# Side-chain swaps in a nanobody against a Selenomonas PRD domain-containing protein

The target was a PRD domain-containing protein from Selenomonas: MMLDAQFDVDMPEDEAGFIAMHLIDAQLDLKQPMADKILHLIEEISNIVRRTCGIEFDKDSLPYYRFVTHLKFFAQRMFSGVNPPQDDVDEEMEAMVQKKYQRAHECVEKIAAFLARKYRYAVSGDEQFYLMIHIAKIIRKSQE

Starting nanobody, numbered sequentially along the chain: EVQLVESGGGLVQAGGSLRLSCVASGISLLRYSSAWYRQPPGNERDWVATILPTLTVYADSVKGRFTVSRDNAKNTLYLQMNSLEPEDTATYYCWDGKHAIWGQGTLVTVSS

Computed backbone of the complex, before any changes:
Amino acid sequence: MMLDAQFDVDMPEDEAGFIAMHLIDAQLDLKQPMADKILHLIEEISNIVRRTCGIEFDKDSLPYYRFVTHLKFFAQRMFSGVNPPQDDVDEEMEAMVQKKYQRAHECVEKIAAFLARKYRYAVSGDEQFYLMIHIAKIIRKSQE
Amino acid sequence: EVQLVESGGGLVQAGGSLRLSCVASGISLLRYSSAWYRQPPGNERDWVATILPTLTVYADSVKGRFTVSRDNAKNTLYLQMNSLEPEDTATYYCWDGKHAIWGQGTLVTVSS
Repeated sequence: MMLDAQFDVDMPEDEAGFIAMHLIDAQLDLKQPMADKILHLIEEISNIVRRTCGIEFDKDSLPYYRFVTHLKFFAQRMFSGVNPPQDDVDEEMEAMVQKKYQRAHECVEKIAAFLARKYRYAVSGDEQFYLMIHIAKIIRKSQE
Repeated sequence: EVQLVESGGGLVQAGGSLRLSCVASGISLLRYSSAWYRQPPGNERDWVATILPTLTVYADSVKGRFTVSRDNAKNTLYLQMNSLEPEDTATYYCWDGKHAIWGQGTLVTVSS
């Protein structure tokens, strides 16, 4: 495995908080390992959407491109520890959208549960809202 | 204007139980994820549990011992902690998923 050879340093012993993550698969903070982590997460979330919503993606469609692009930026924030956006979306509007797009909402909850369990990441309300909108568009496209 | 206030921390002996509360004002806890985190002395903040509208997930270290619940009428998140161990000693924070806002924390000390 090439990851440890890149630094000539034992990463776990140099950083106490980093040790828990170092030796396997995605422990390094190099630009290439970050890109791999992001791509893997996009695949994991996409699989949840496909299976939960019972759809196949149209990978040539604009909704799919926008969904993947959104996931890329979402993953970058998550792995970098950057605070989620605080757009202060109106609660009445969010409730209305959740009721209208229940399949997308249920999918977002499964994504949130997955991220909490595997990545110890709590998805914010604004992040859930934006994911729900993208997934709702994916579901609509699949029904055309 | 948006606030989360944790309470219920204190000193408890190993094997004991404690219930933490997190009262929210200026937001509704009902529609979004909420979470508990903890920060052991001299360590980084670590995830404990997340509650979603239909699902609750726990860190492996607390699963089976801790239970998260919500009282929607009181806009309050609870953390019931049973079978406490010295390793559970930490400042416990609640977190609001709508605004990504933290409470001030409540200290739990578990003595041998």

All structures and outcomes described here came from computation, and none was measured experimentally.

## Leu52→Phe and Pro53→Asp

The first candidate changed two residues in the binder's CDR2 loop. Leu52 had rested against the target's Ala112 and Ala113, and Pro53 against Glu109. Computed binding went down, so the starting sequence remained the working design. The candidate could not be placed reliably on the target. Phenylalanine may have been too bulky, or aspartate may have repelled Glu109, but neither swap was tried alone.

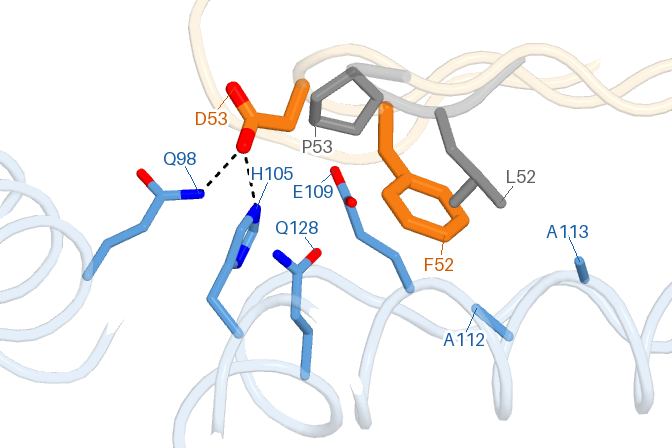
Leu52→Phe and Pro53→Asp near the target's Glu109, Ala112 and Ala113, with old side chains in gray, new ones in orange and target residues in blue. In every panel, a dashed line is a polar contact in that particular model; some don't hold up in repeat predictions, and the text doesn't count them.

## Ala100→Gln

In CDR3, the binder's Ala100, which touched the target's Pro84, became glutamine. This candidate ranked higher and became the working design. Gln100 kept the Pro84 contact, reached Ser124 and hydrogen-bonded to the backbone of Pro85. A longer polar side chain probably suited these target loops because it could reach groups that alanine could not.

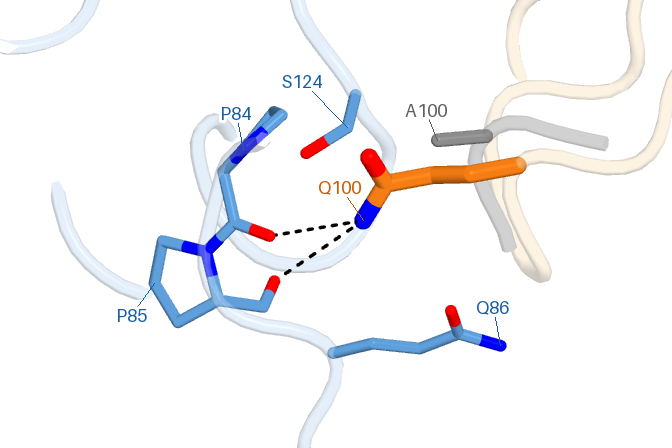
Ala100→Gln with the target's Pro84, Pro85, Gln86 and Ser124.

## Pro53→Thr

Threonine replaced the binder's Pro53, which lay against Glu109 on a target helix. Predicted affinity increased, and the swap was carried forward. Thr53 touched the target's His105 and hydrogen-bonded to Glu109 through both backbone and side chain. Proline has neither a backbone NH nor a hydroxyl, so supplying these donors to the carboxylate likely explained the gain.

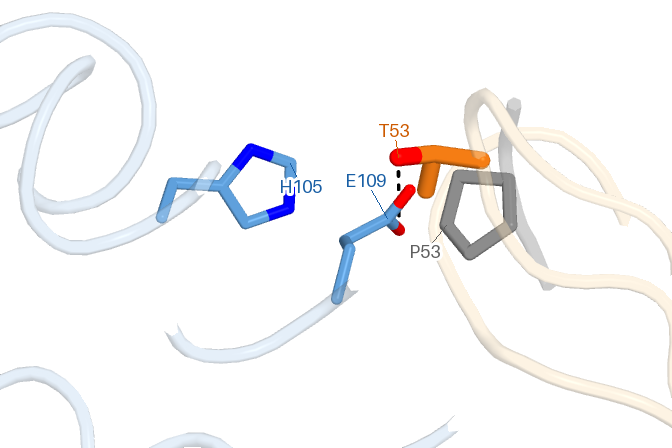
Pro53→Thr beside the target's His105 and Glu109.

## Thr53→Tyr

The new Thr53, with its contacts to the target's His105 and Glu109, was next changed to tyrosine. The candidate ranked far lower, and threonine stayed. No dependable model of the complex emerged. Tyrosine also has a hydroxyl, but it sits beyond a large ring that probably did not fit so close to the helix.

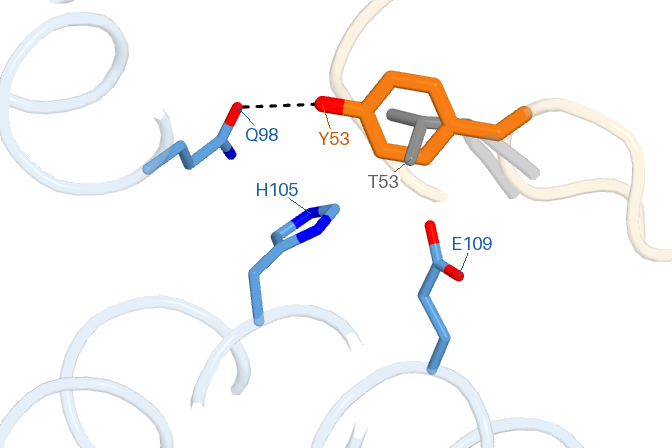
Thr53→Tyr with the target's Gln98, His105 and Glu109.

## Gln100→Asn

The binder's Gln100, which touched the target's Pro84 and Ser124 and bonded to the Pro85 backbone, became asparagine. This swap underperformed in silico and was dropped. Asn100 contacted only the target's Gln86. With the same amide on a chain one methylene shorter, it apparently lacked the necessary reach.

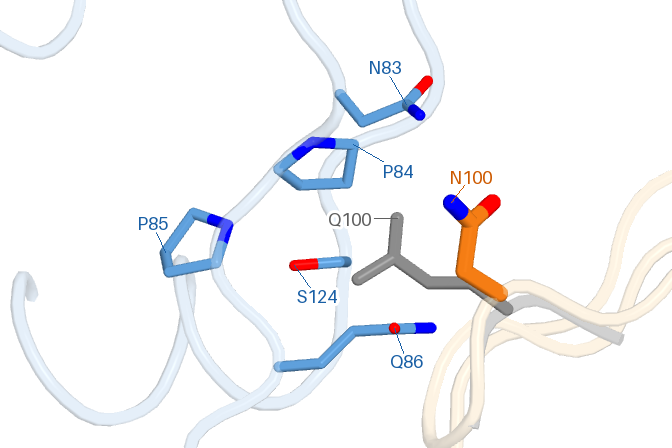
Gln100→Asn among the target's Pro84, Pro85, Gln86 and Ser124.

## Thr54→Tyr

Tyrosine was tried in place of the binder's Thr54, whose backbone and side chain both hydrogen-bonded to the target's Glu109. Computed binding went down sharply, and Thr54 was retained. The candidate's position on the target was uncertain. Plausibly, the ring disrupted the close arrangement of donors around the glutamate.

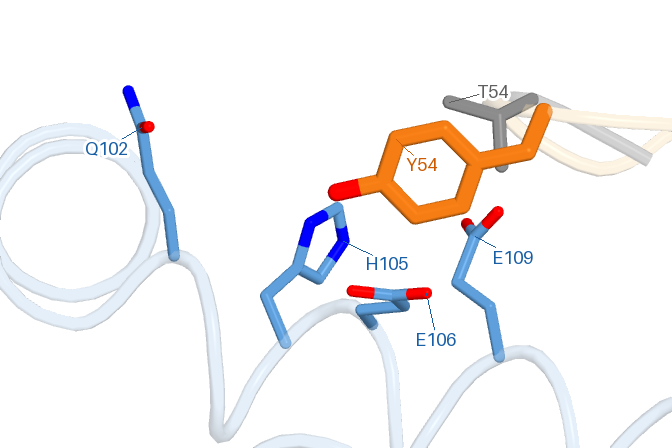
Thr54→Tyr, overlaid on the working design's pose, near the target's His105, Glu106 and Glu109.

## Arg31→Lys

In CDR1, the binder's Arg31, salt-bridged to the target's Glu91, was swapped for lysine. Predicted affinity decreased greatly, so arginine stayed. The modelled complex was too uncertain to supply new contacts. Because lysine kept the positive charge, the result suggested a need for arginine's reach or its broad, hydrogen-bonding guanidinium group.

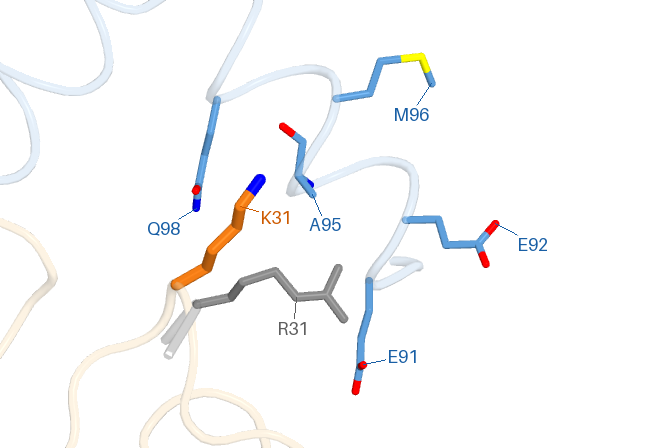
Arg31→Lys, overlaid on the working design's pose, near the target's Glu91, Glu92 and Ala95.

## Leu30→Ser and Tyr32→Phe

Two CDR1 swaps came together. The binder's Leu30 had no consistent partner, while Tyr32 lay against the target's Glu91 and Glu94 and hydrogen-bonded to the latter. The pair outperformed the working design in silico, and both were kept.

Ser30 only grazed Glu91. Phe32 fitted against the target's Glu91, Glu94, Ala95 and Gln98, and its backbone bonded to Gln128. The binder's Arg31 gained a backbone hydrogen bond to Glu91 and a salt bridge to Glu92, and its framework Tyr37 bonded to the target's Ala122 backbone. Losses included the salt bridge from the binder's Lys98 to Glu94. CDR1 may have settled into a better fit overall, though neither swap could be credited alone.

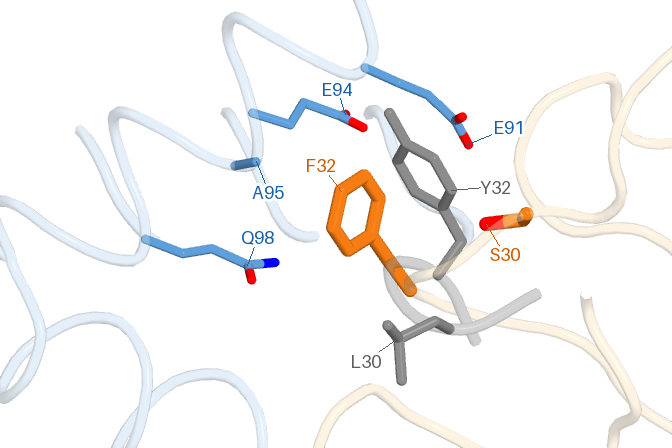
Leu30→Ser and Tyr32→Phe with the target's Glu91, Glu94, Ala95 and Gln98.

## Ser30→Ala

The binder's Ser30, in marginal contact with the target's Glu91, became alanine. The candidate ranked far lower and was set aside. Ala30 made no lasting contact, and neighbouring Arg31 lost its hydrogen bonds and salt bridge to Glu91. The serine hydroxyl may therefore have acted indirectly, by supporting the shape of the loop.

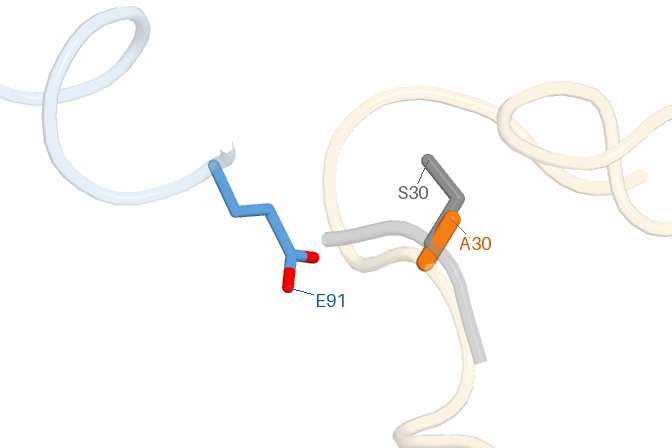
Ser30→Ala beside the target's Glu91.

## Ser28→Thr

Threonine replaced Ser28, a CDR1 residue with no persistent target contact. Computed binding was essentially unchanged, and the working design kept serine. Thr28 also stayed clear of the target, although the binder's Arg31 lost the bond from its backbone to Glu91. An extra methyl group away from the interface probably mattered little.

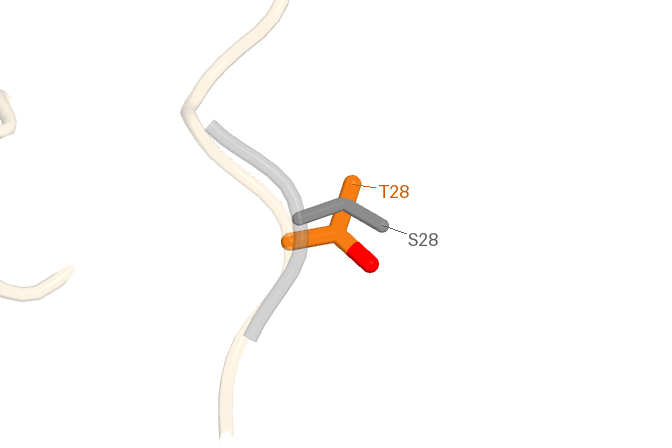
Ser28→Thr, with no target residue near enough to be drawn.

## Leu55→Asp

Leu55 in CDR2, which leaned on the target's Glu109, became aspartate. Predicted affinity decreased, and leucine stayed. Asp55 only brushed the target's Glu109, Ala113 and Arg117, while the binder's Arg31 lost its bridge to Glu92. Trading a nonpolar contact for a negative charge near Glu109 was the likely cost.

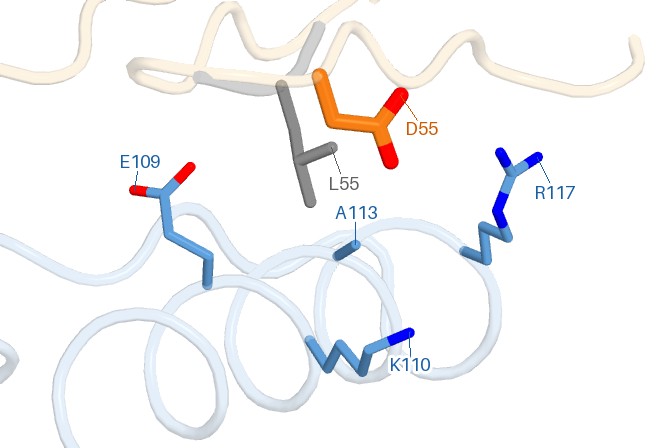
Leu55→Asp with the target's Glu109, Lys110, Ala113 and Arg117.

## Leu52→His

The binder's Leu52, by now nestled against the target's Glu109 and Ala112, was changed to histidine. This candidate underperformed heavily in silico and was discarded. No trustworthy binding arrangement was found. Together with the earlier phenylalanine candidate, it suggested that this patch suited a branched aliphatic side chain better than a ring.

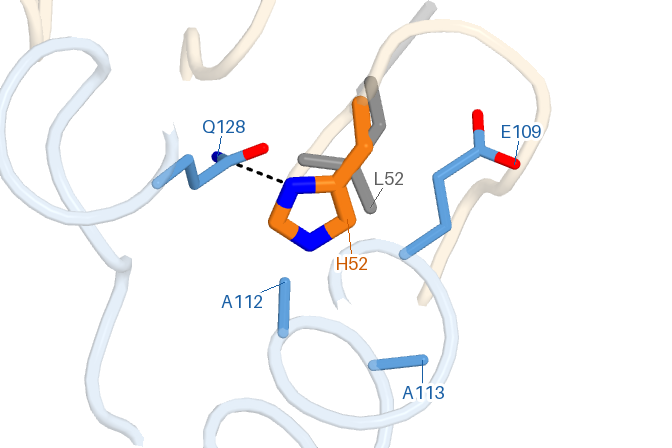
Leu52→His near the target's Glu109, Ala112, Ala113 and Gln128.

## Arg31→Lys and Trp95→Phe

Lysine at binder position 31 was paired with phenylalanine at position 95 in CDR3. Arg31 had bridged the target's Glu91 and Glu92, and Trp95 had covered Ala122 and Ser124. Computed binding went down steeply, and neither swap was kept. Lys31 scarcely reached Glu91, Phe95 touched only Ala122, and the binder's Tyr37 lost its hold on Ala122. Lysine had already fared poorly alone in an earlier design, so the smaller ring's share of the loss was unclear.

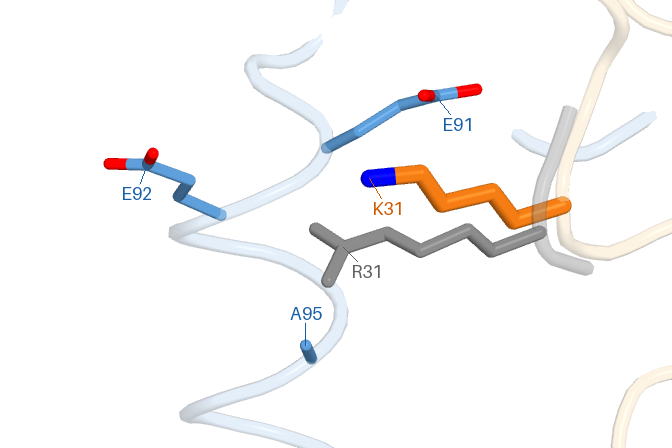
Arg31→Lys with the target's Glu91, Glu92 and Ala95.

## Phe32→Trp

Tryptophan replaced the binder's Phe32, which sat against the target's Glu91, Glu94, Ala95 and Gln98. The two designs ranked about level, and phenylalanine stayed. Trp32 hydrogen-bonded to Glu94 and extended to the target's Gly125, Phe129 and Met132. Meanwhile, the binder's Arg31 exchanged its bonds to Glu91 for contacts with Glu94, Ala95 and Gln98. The gains and losses seemed to cancel.

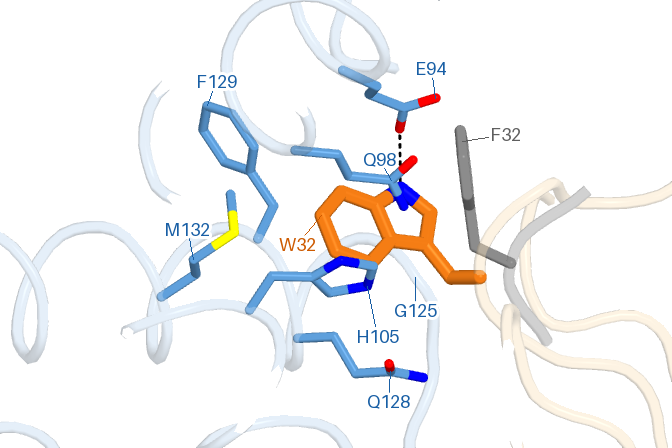
Phe32→Trp among the target's Glu94, Gln98, Gly125, Gln128, Phe129 and Met132.

## Arg31→His and Val57→Thr

This candidate changed the binder's Arg31, partner of the target's Glu91 and Glu92, along with Val57 in CDR2, which contacted Ala113 and Arg117. A large decrease in predicted affinity followed, and both swaps were dropped. His31 touched Ala95 and bonded through its backbone to Gln98, but formed no salt bridge. Thr57 kept valine's partners, making position 31 the likelier cause, though the effects were not separated.

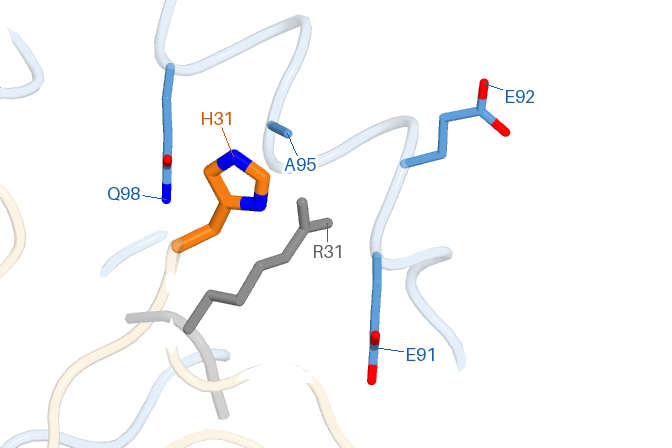
Arg31→His near the target's Glu91, Glu92, Ala95 and Gln98.

## Arg31→Gln

Glutamine was then tried in place of the binder's Arg31, opposite the target's Glu91 and Glu92. The candidate ranked lower, leaving the working design unchanged. Gln31 found no stable partner, presumably because a shorter, neutral amide could not reproduce arginine's bonds to the acidic pair.

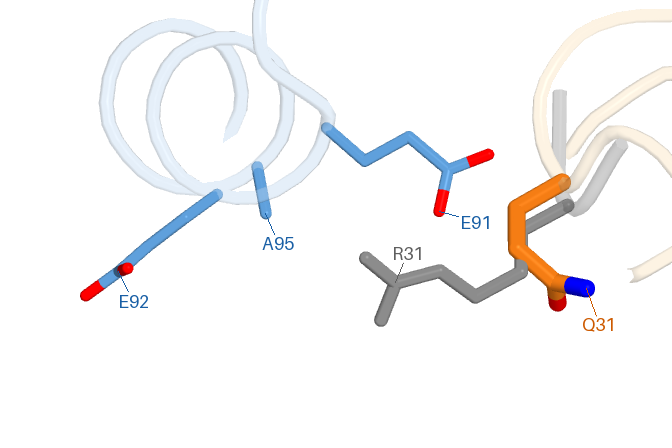
Arg31→Gln with the target's Glu91, Glu92 and Ala95.

## Ser33→Asn

Ser33 in CDR1, hydrogen-bonded to the backbone of the target's Val123, became asparagine. Computed binding went down, and serine was retained. Asn33 preserved that bond, but the binder's Phe32 lost its backbone bond to Gln128, and Arg31 its bridge to Glu92. Despite new contacts elsewhere, the larger side chain may have nudged CDR1 out of its preferred position.

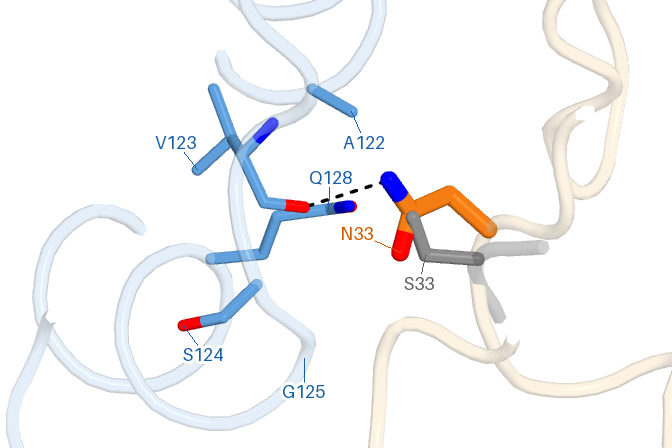
Ser33→Asn beside the target's Val123, Ser124, Gly125 and Gln128.

## The final design and what the target wanted

The best design carried Leu30→Ser, Tyr32→Phe, Pro53→Thr and Ala100→Gln. It ranked far higher than the start, and its interface was predicted with confidence.

Final sequence: EVQLVESGGGLVQAGGSLRLSCVASGISLSRFSSAWYRQPPGNERDWVATILTTLTVYADSVKGRFTVSRDNAKNTLYLQMNSLEPEDTATYYCWDGKHQIWGQGTLVTVSS

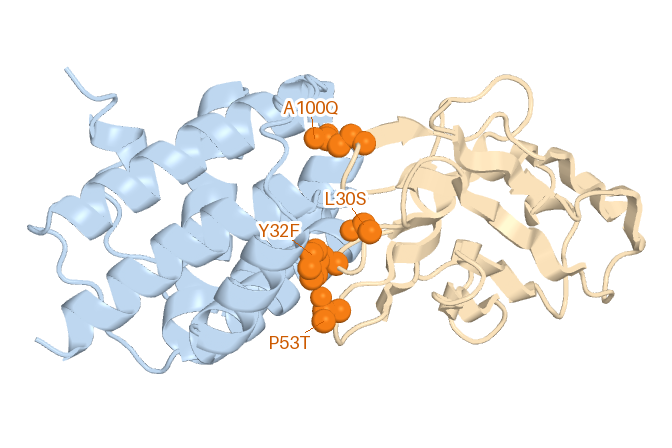
The whole final complex, with the target in pale blue, the binder in pale orange and the side chains that differ from the start as orange spheres.

In CDR1, the predictions favored arginine at position 31, facing the target's Glu91 and Glu92, an aromatic ring at 32, and small serines at 30 and 33. In CDR2, they favored threonines at 53 and 54 as compact hydrogen-bond donors to the target's Glu109, flanked by leucines at 52 and 55. In CDR3, glutamine at 100 had the length to reach the target's Pro84 and Ser124 loops.

The binder's Tyr37, Asp46, Trp47, Val57, Trp95 and Gly97 through His99 also carried the modelled interface, although none was tested alone. The predictions argued against rings at 52 through 54, negative charge near the target's Glu109, a shorter side chain at 100, and replacing Arg31, even with similarly charged lysine.